User: The target is a bacterial acylphosphatase: MADREAHVIVSGRVQGVWFRASTKEAADRVGARGWVRNLPDGRVEALIQGSEEQVRAVIDFMKVGPPGARVEDIQVVWKEPDQVYDSFSITYA
The starting binder is a nanobody: EVQLVESGGGLVQAGESLRLSCAASGSIASAYLAGWYRQPPGKQREGVAAILLSDITDYAESVKGRFAISKANAKNTVYLQMNSLRPEDTAVYYCKVDLGGRDYWGQGTQVTVSS

This is the structural model for those sequences.
Amino acid sequence: MADREAHVIVSGRVQGVWFRASTKEAADRVGARGWVRNLPDGRVEALIQGSEEQVRAVIDFMKVGPPGARVEDIQVVWKEPDQVYDSFSITYA
Amino acid sequence: EVQLVESGGGLVQAGESLRLSCAASGSIASAYLAGWYRQPPGKQREGVAAILLSDITDYAESVKGRFAISKANAKNTVYLQMNSLRPEDTAVYYCKVDLGGRDYWGQGTQVTVSS
């Protein structure tokens, strides 16, 4: 099966609540790959690769976030992978 | 109810290291999150480092590569290794544990870094 890829941005109380670590945990649990980072404007951005089921599982987590988060908006754009990741990582600016 | 006691703070010179300890009065093995936060003089409390039940760690950008969080479940203790300390790391450091859906906080330990 071909890999799927989603570009995801969440807004709200999403920084300062360890959102990145929690997203990596969710991704690792299902075997999804990609990355997650904090944006300078206070949002959290992720690129998620895997089967449709794997990618959806991580997106479903990001709709809620960890206990201290309040996700107010989520934007999801599905696209074709243009590079392959072999793990899911937290990236820093 | 779990009580947390921080130790290891003090006055150090820039570039030196400190190791903070957070001793819990009971088991923290099932804690969803253990973390360190700090409150610099005149500023809001901010997150420094966290370790999840899954052992995934994360850090504030300002301390990434210099600080390392760890835990020892057999000792009910969370650690923060702070290397290459800078004057801007001066703050009261607090331990937090999220256990059973409740947040538990320590009393704080002062870290002062002089130039």
Where do they meet?

Reply: The site centres on the target's helical stretch from F19 to D28, with loop residues W18 and Y92 and strand residue I90. The nanobody uses mainly CDR2, helped by CDR1 and the framework. Numbering is sequential along each chain, not an antibody scheme. All structures and binding effects here are computed, and none is measured.

User: Binder D58, in CDR2, lies against target W18, R20, A21 and I90, forms a salt bridge with R20 and hydrogen-bonds to Y92. True or false: D58E strengthens binding.

Reply: False; predicted binding gets much weaker, and no reliable pose emerges. Glutamate keeps the charge, so its extra length may be hard to accommodate in this particular sequence. The start remains the reference, meaning the best design so far.

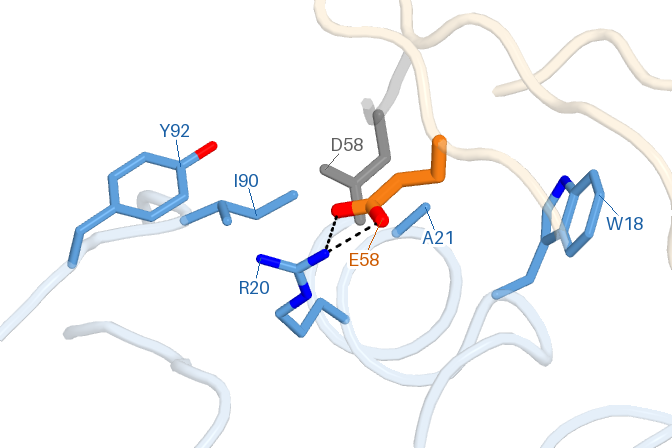
D58E, with the old side chain gray, the new one orange, and target W18, R20, A21, I90 and Y92 blue. In every panel, a dashed line is a polar contact in that particular model; a bond that most other predictions lack is treated as absent in the text.

User: In the binder, I56 touches target A21, K24 and E25, T57 grazes I90, D58 pairs with R20, and CDR3's D98 has no steady contact. Does combining I56L, T57G, D58Y and D98L favour binding or disfavour it?

Reply: It strongly disfavours predicted binding, leaving the placement uncertain. Losing the salt bridge and loosening CDR2 with glycine could both contribute, but their effects cannot be separated.

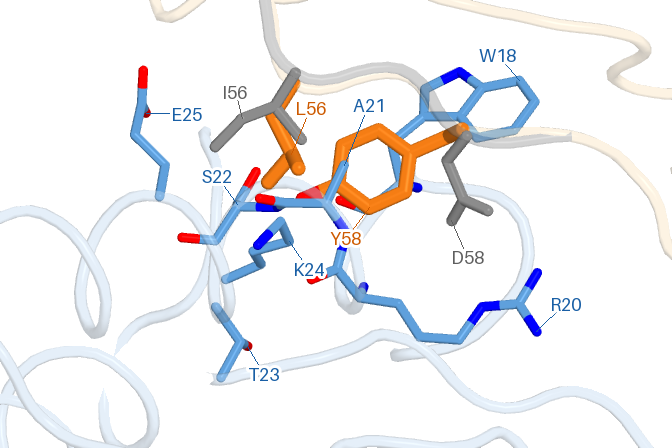
D58Y and I56L, overlaid on the earlier pose near target W18, R20, A21, K24 and E25.

User: Binder L33, in CDR1, rests on target W18, and binder S54 hydrogen-bonds to target E25. Does a design with L33I, S54N, I56V and D98A lose or gain affinity?

Reply: It is predicted to lose a great deal, with no clear docking arrangement. Three contacting side chains change shape together, so modest mismatches may add up.

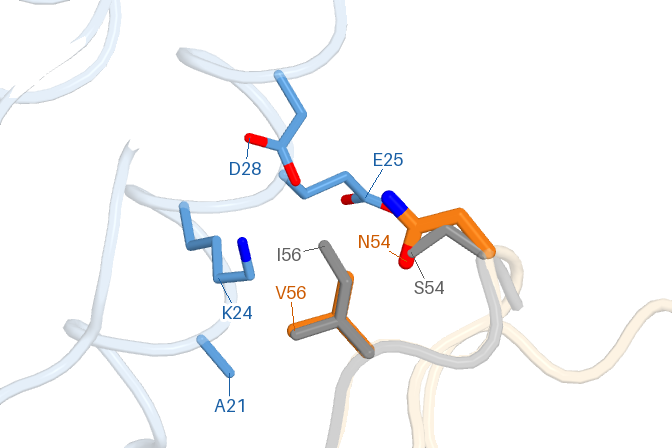
I56V and S54N, superimposed on the earlier pose beside target A21, K24, E25 and D28.

User: What is the expected outcome of L33Y alone, replacing that leucine against target W18?

Reply: Probably greatly diminished binding. The new contacts cannot be assigned, but the space beside the tryptophan may be too tight for a tyrosine ring.

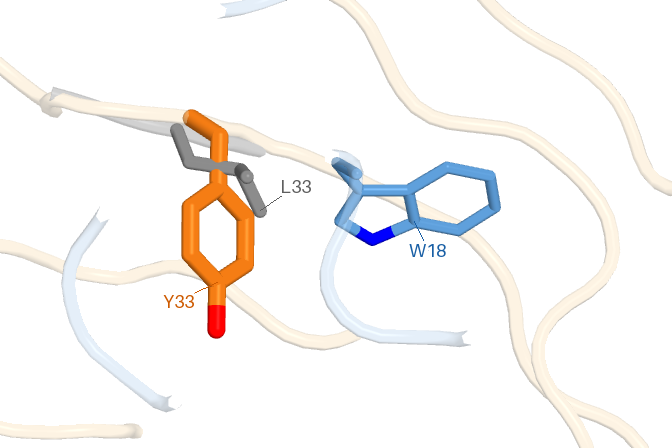
L33Y beside target W18.

User: Binder D98 has no steady partner on the target. True or false: D98T strengthens binding.

Reply: True, predicted binding improves, and this design becomes the reference. Threonine removes a negative charge from CDR3 but makes no steady contact either, so the contacts do not explain the gain.

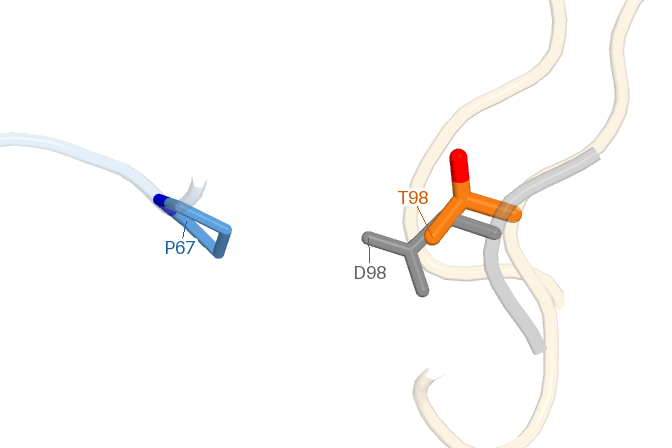
D98T with target P67.

User: With T98 in place, binder D58 still bridges to target R20 and hydrogen-bonds to Y92. Does D58E favour binding or disfavour it here?

Reply: It heavily disfavours it in the prediction, again without a dependable pose. T98 apparently does not help the longer acid fit.

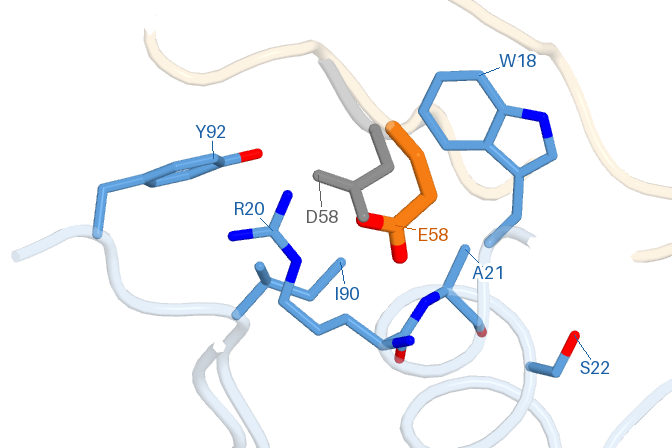
D58E, placed on the earlier pose among target W18, R20, A21, I90 and Y92.

User: Does D58Y, replacing that same partner of target R20, lose or gain affinity relative to the reference?

Reply: It loses much of its computed affinity, and the binding geometry is unresolved. Tyrosine cannot form the salt bridge, and its ring may crowd the start of the helix.

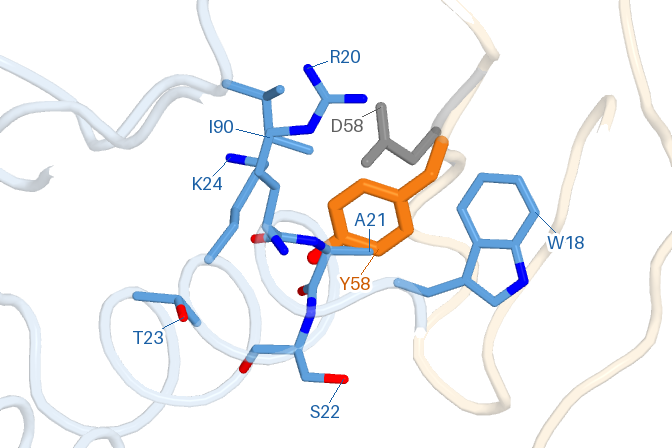
D58Y, overlaid on the earlier pose near target W18, R20, A21 and I90.

User: Binder D55 sits in CDR2 without a lasting target contact. What is the expected outcome of D55G?

Reply: Probably unchanged binding. Glycine makes no lasting contact either, suggesting that this side chain matters little to the interface. The reference keeps D55.

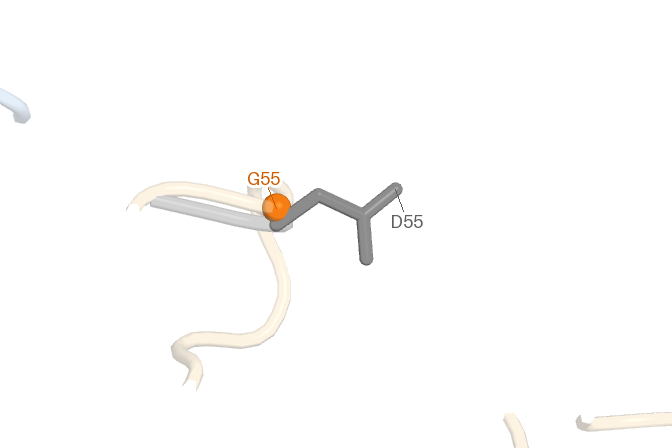
D55G, with no target residue close enough to draw.

User: Binder A50 touches target W18, while L52 lies against A21 and E25, alongside the binder's S54 and I56. True or false: A50M, L52R, S54M and I56W together strengthen binding.

Reply: False; modelled binding gets far weaker, with no convincing complex. All four side chains grow, which plausibly overfills the surface facing the target, and the serine hydroxyl that bonds to E25 is gone.

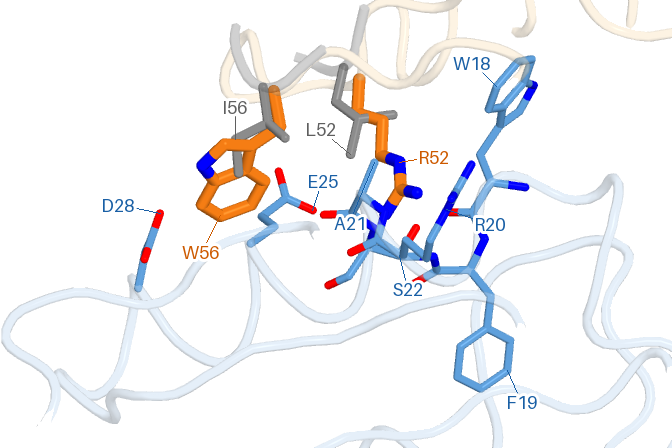
I56W and L52R, set on the earlier pose near target W18, A21, E25 and D28.

User: Binder I56 and D58 contact the target helix, whereas T98 and L99 have no steady partners. Does combining I56V, D58E, T98D and L99R favour binding or disfavour it?

Reply: It sharply disfavours predicted binding, and no trustworthy pose results. The design undoes the helpful D98T and includes a mutation that fares badly alone in this reference, though neither can be singled out.

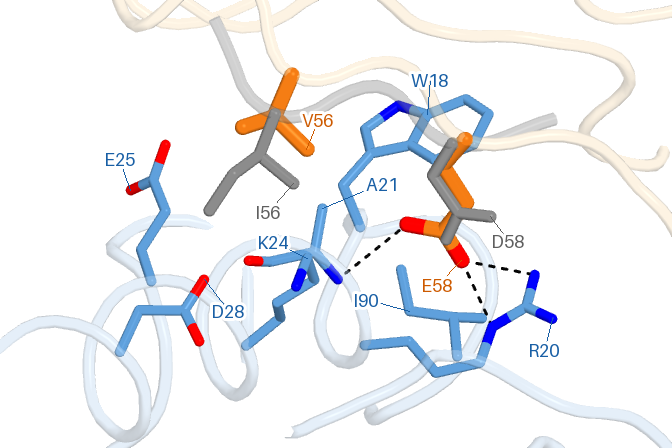
D58E and I56V with target W18, R20, A21, K24 and E25.

User: Binder A29 and A34 in CDR1 and L53 in CDR2 have no steady contacts, while D58 holds target R20 and Y92. Does a design with A29S, A34V, L53R and D58E lose or gain affinity?

Reply: It gains predicted affinity, and all four mutations join D98T in the reference. E58 keeps the R20 salt bridge and the packing against W18, R20 and A21. It gives up I90 and Y92 but hydrogen-bonds to the backbone of R20 and A21. Elsewhere, binder Y37 gains packing against target W18, and binder E61 loses packing against Y92.

Backbone NH groups at the start of a helix are good partners for a carboxylate, which may explain the fit. Since D58E alone fares badly, one or more of S29, V34 and R53 may help position the loops, although none steadily touches the target.

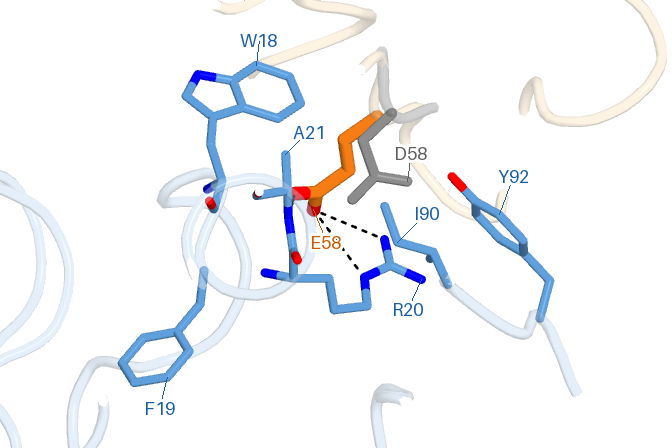
D58E among target W18, F19, R20, A21, I90 and Y92.

User: Binder Y32, in CDR1, only brushes target S22, E25, P66 and P67. What is the expected outcome of Y32K?

Reply: Probably improved binding, so K32 enters the reference. It has no steady target contact, which leaves the cause uncertain. Removing a marginally placed ring might help, as might a positive charge in the neighbourhood of target E25.

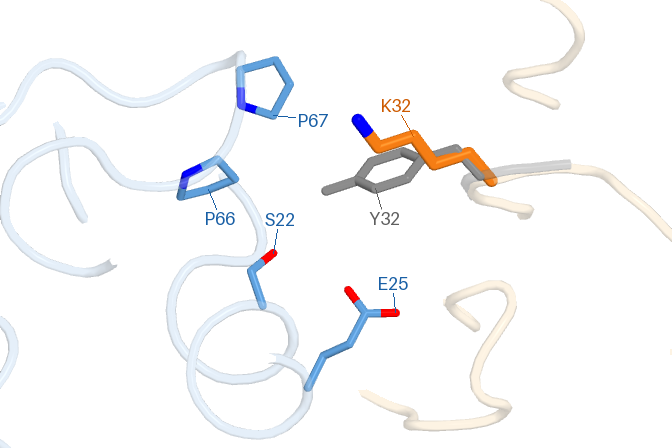
Y32K with target S22, E25, P66 and P67.

User: Unlike K32, binder L52 and I56 press against the helix, and E58 bonds to its backbone and R20. True or false: K32T, L52K, I56K and E58L together strengthen binding.

Reply: False; computed binding gets much weaker, with no settled orientation. Leucine cannot reproduce the glutamate's polar bonds, and two lysines may be poor cover for the nonpolar target A21.

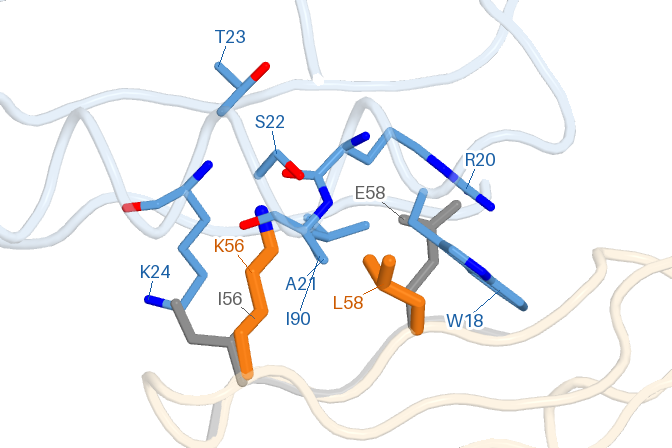
E58L and I56K, superimposed on the earlier pose near target W18, R20, A21 and K24.

User: Binder L52 and S54 both meet target E25, and E58 pairs with R20. Does combining K32W, L52M, S54H and E58L favour binding or disfavour it?

Reply: It is predicted to disfavour it strongly, and the new contacts are undetermined. Losing the carboxylate is again a plausible cause, though the added rings at 32 and 54 could also interfere.

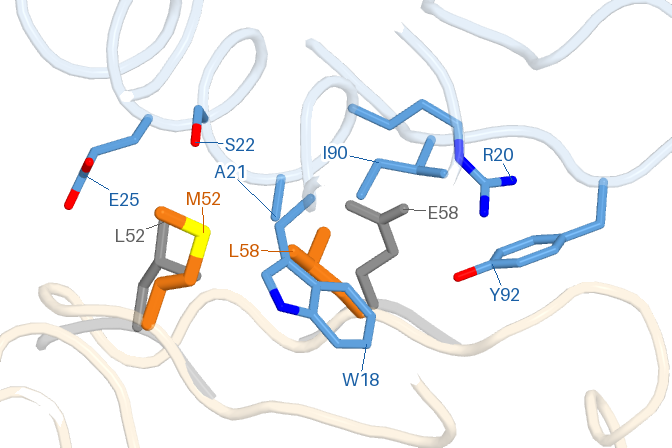
E58L and L52M, laid over the earlier pose beside target W18, R20, A21 and E25.

User: Binder E58 reaches the backbone of target R20 and A21. Does the single reversion E58D lose or gain affinity?

Reply: It loses predicted affinity, so E58 stays. Aspartate keeps the salt bridge and recovers the I90 contact and Y92 hydrogen bond, but lacks the bonds to the helix backbone. Binder Y37 also loses its packing against W18, and binder Y59 its backbone hydrogen bond to Y92. Glutamate's longer reach thus seems useful in this sequence, despite its cost in earlier ones.

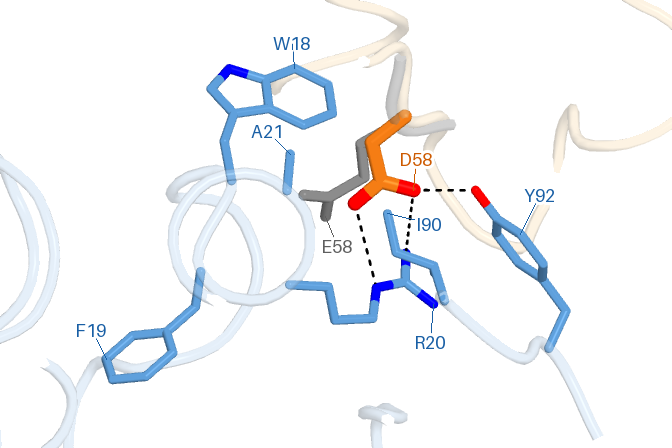
E58D among target W18, R20, A21, I90 and Y92.

User: Binder Y59 leans on target Y92 and makes backbone hydrogen bonds to R20 and Y92, while A50 touches W18 and L52 covers A21 and E25. What is the expected outcome of K32Y, A50T, L52N and Y59R?

Reply: Probably much diminished binding, with no well-defined pose. Besides reversing the helpful Y32K, the design makes three packing residues more polar, which may weaken their fit.

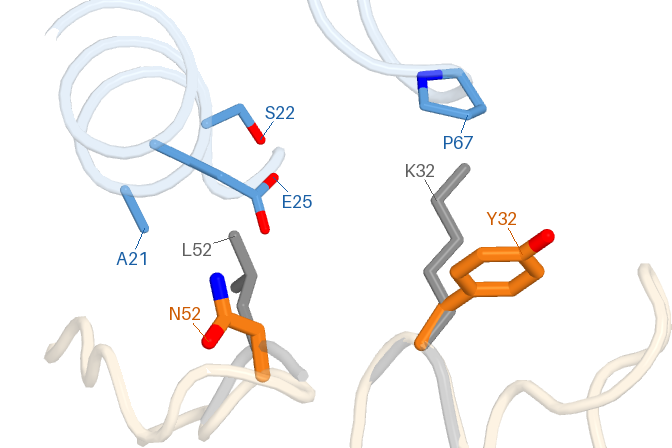
L52N and K32Y, overlaid on the earlier pose with target A21, S22, E25 and P67.

User: Binder S54 sits against target E25 and hydrogen-bonds to it. True or false: S54Y strengthens binding.

Reply: False; predicted binding gets far weaker, and the binder cannot be placed with confidence. Tyrosine also has a hydroxyl, but probably holds it too far out to replace serine's close bond.

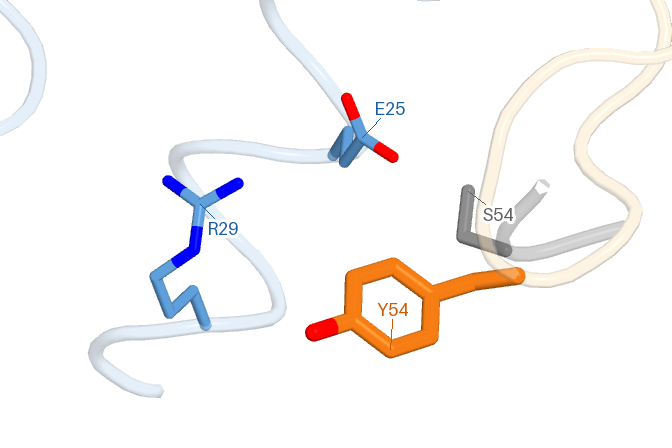
S54Y, set on the earlier pose near target E25 and R29.

User: Which design is best overall?

Reply: The one carrying A29S, Y32K, A34V, L53R, D58E and D98T. It is predicted to bind far better than the start, with a confidently modelled interface.

Its sequence is: EVQLVESGGGLVQAGESLRLSCAASGSISSAKLVGWYRQPPGKQREGVAAILRSDITEYAESVKGRFAISKANAKNTVYLQMNSLRPEDTAVYYCKVTLGGRDYWGQGTQVTVSS

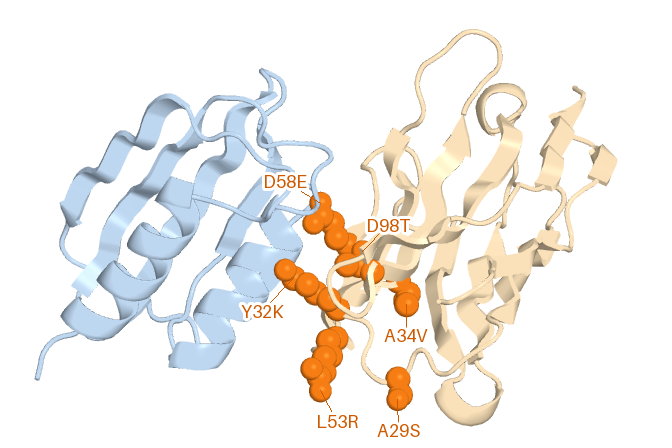
The whole final complex, with the target pale blue, the binder pale orange and side chains that differ from the start as orange spheres.

User: What does this target want from a binder?

Reply: The predictions favour an acid at binder position 58, pairing with target R20 alongside binder E61. Glutamate, which also reaches the helix backbone, is preferred in the design carrying S29, V34 and R53; without that group, aspartate does much better.

Around target W18, they favour keeping the binder's nonpolar L33 and small A50, with Y37 supplying packing and a hydrogen bond. Along the helix, aliphatic L52 and I56 cover target A21 and its neighbours, while the small, polar S54 bonds to E25. Binder Y59 and K64 rest against target Y92. Outside the steady contacts, threonine at 98 and lysine at 32 are favoured for reasons that remain unclear.

The predictions argue against tyrosine at 33, 54 or 58, against removing the acid at 58, and against replacing several contacting residues at once.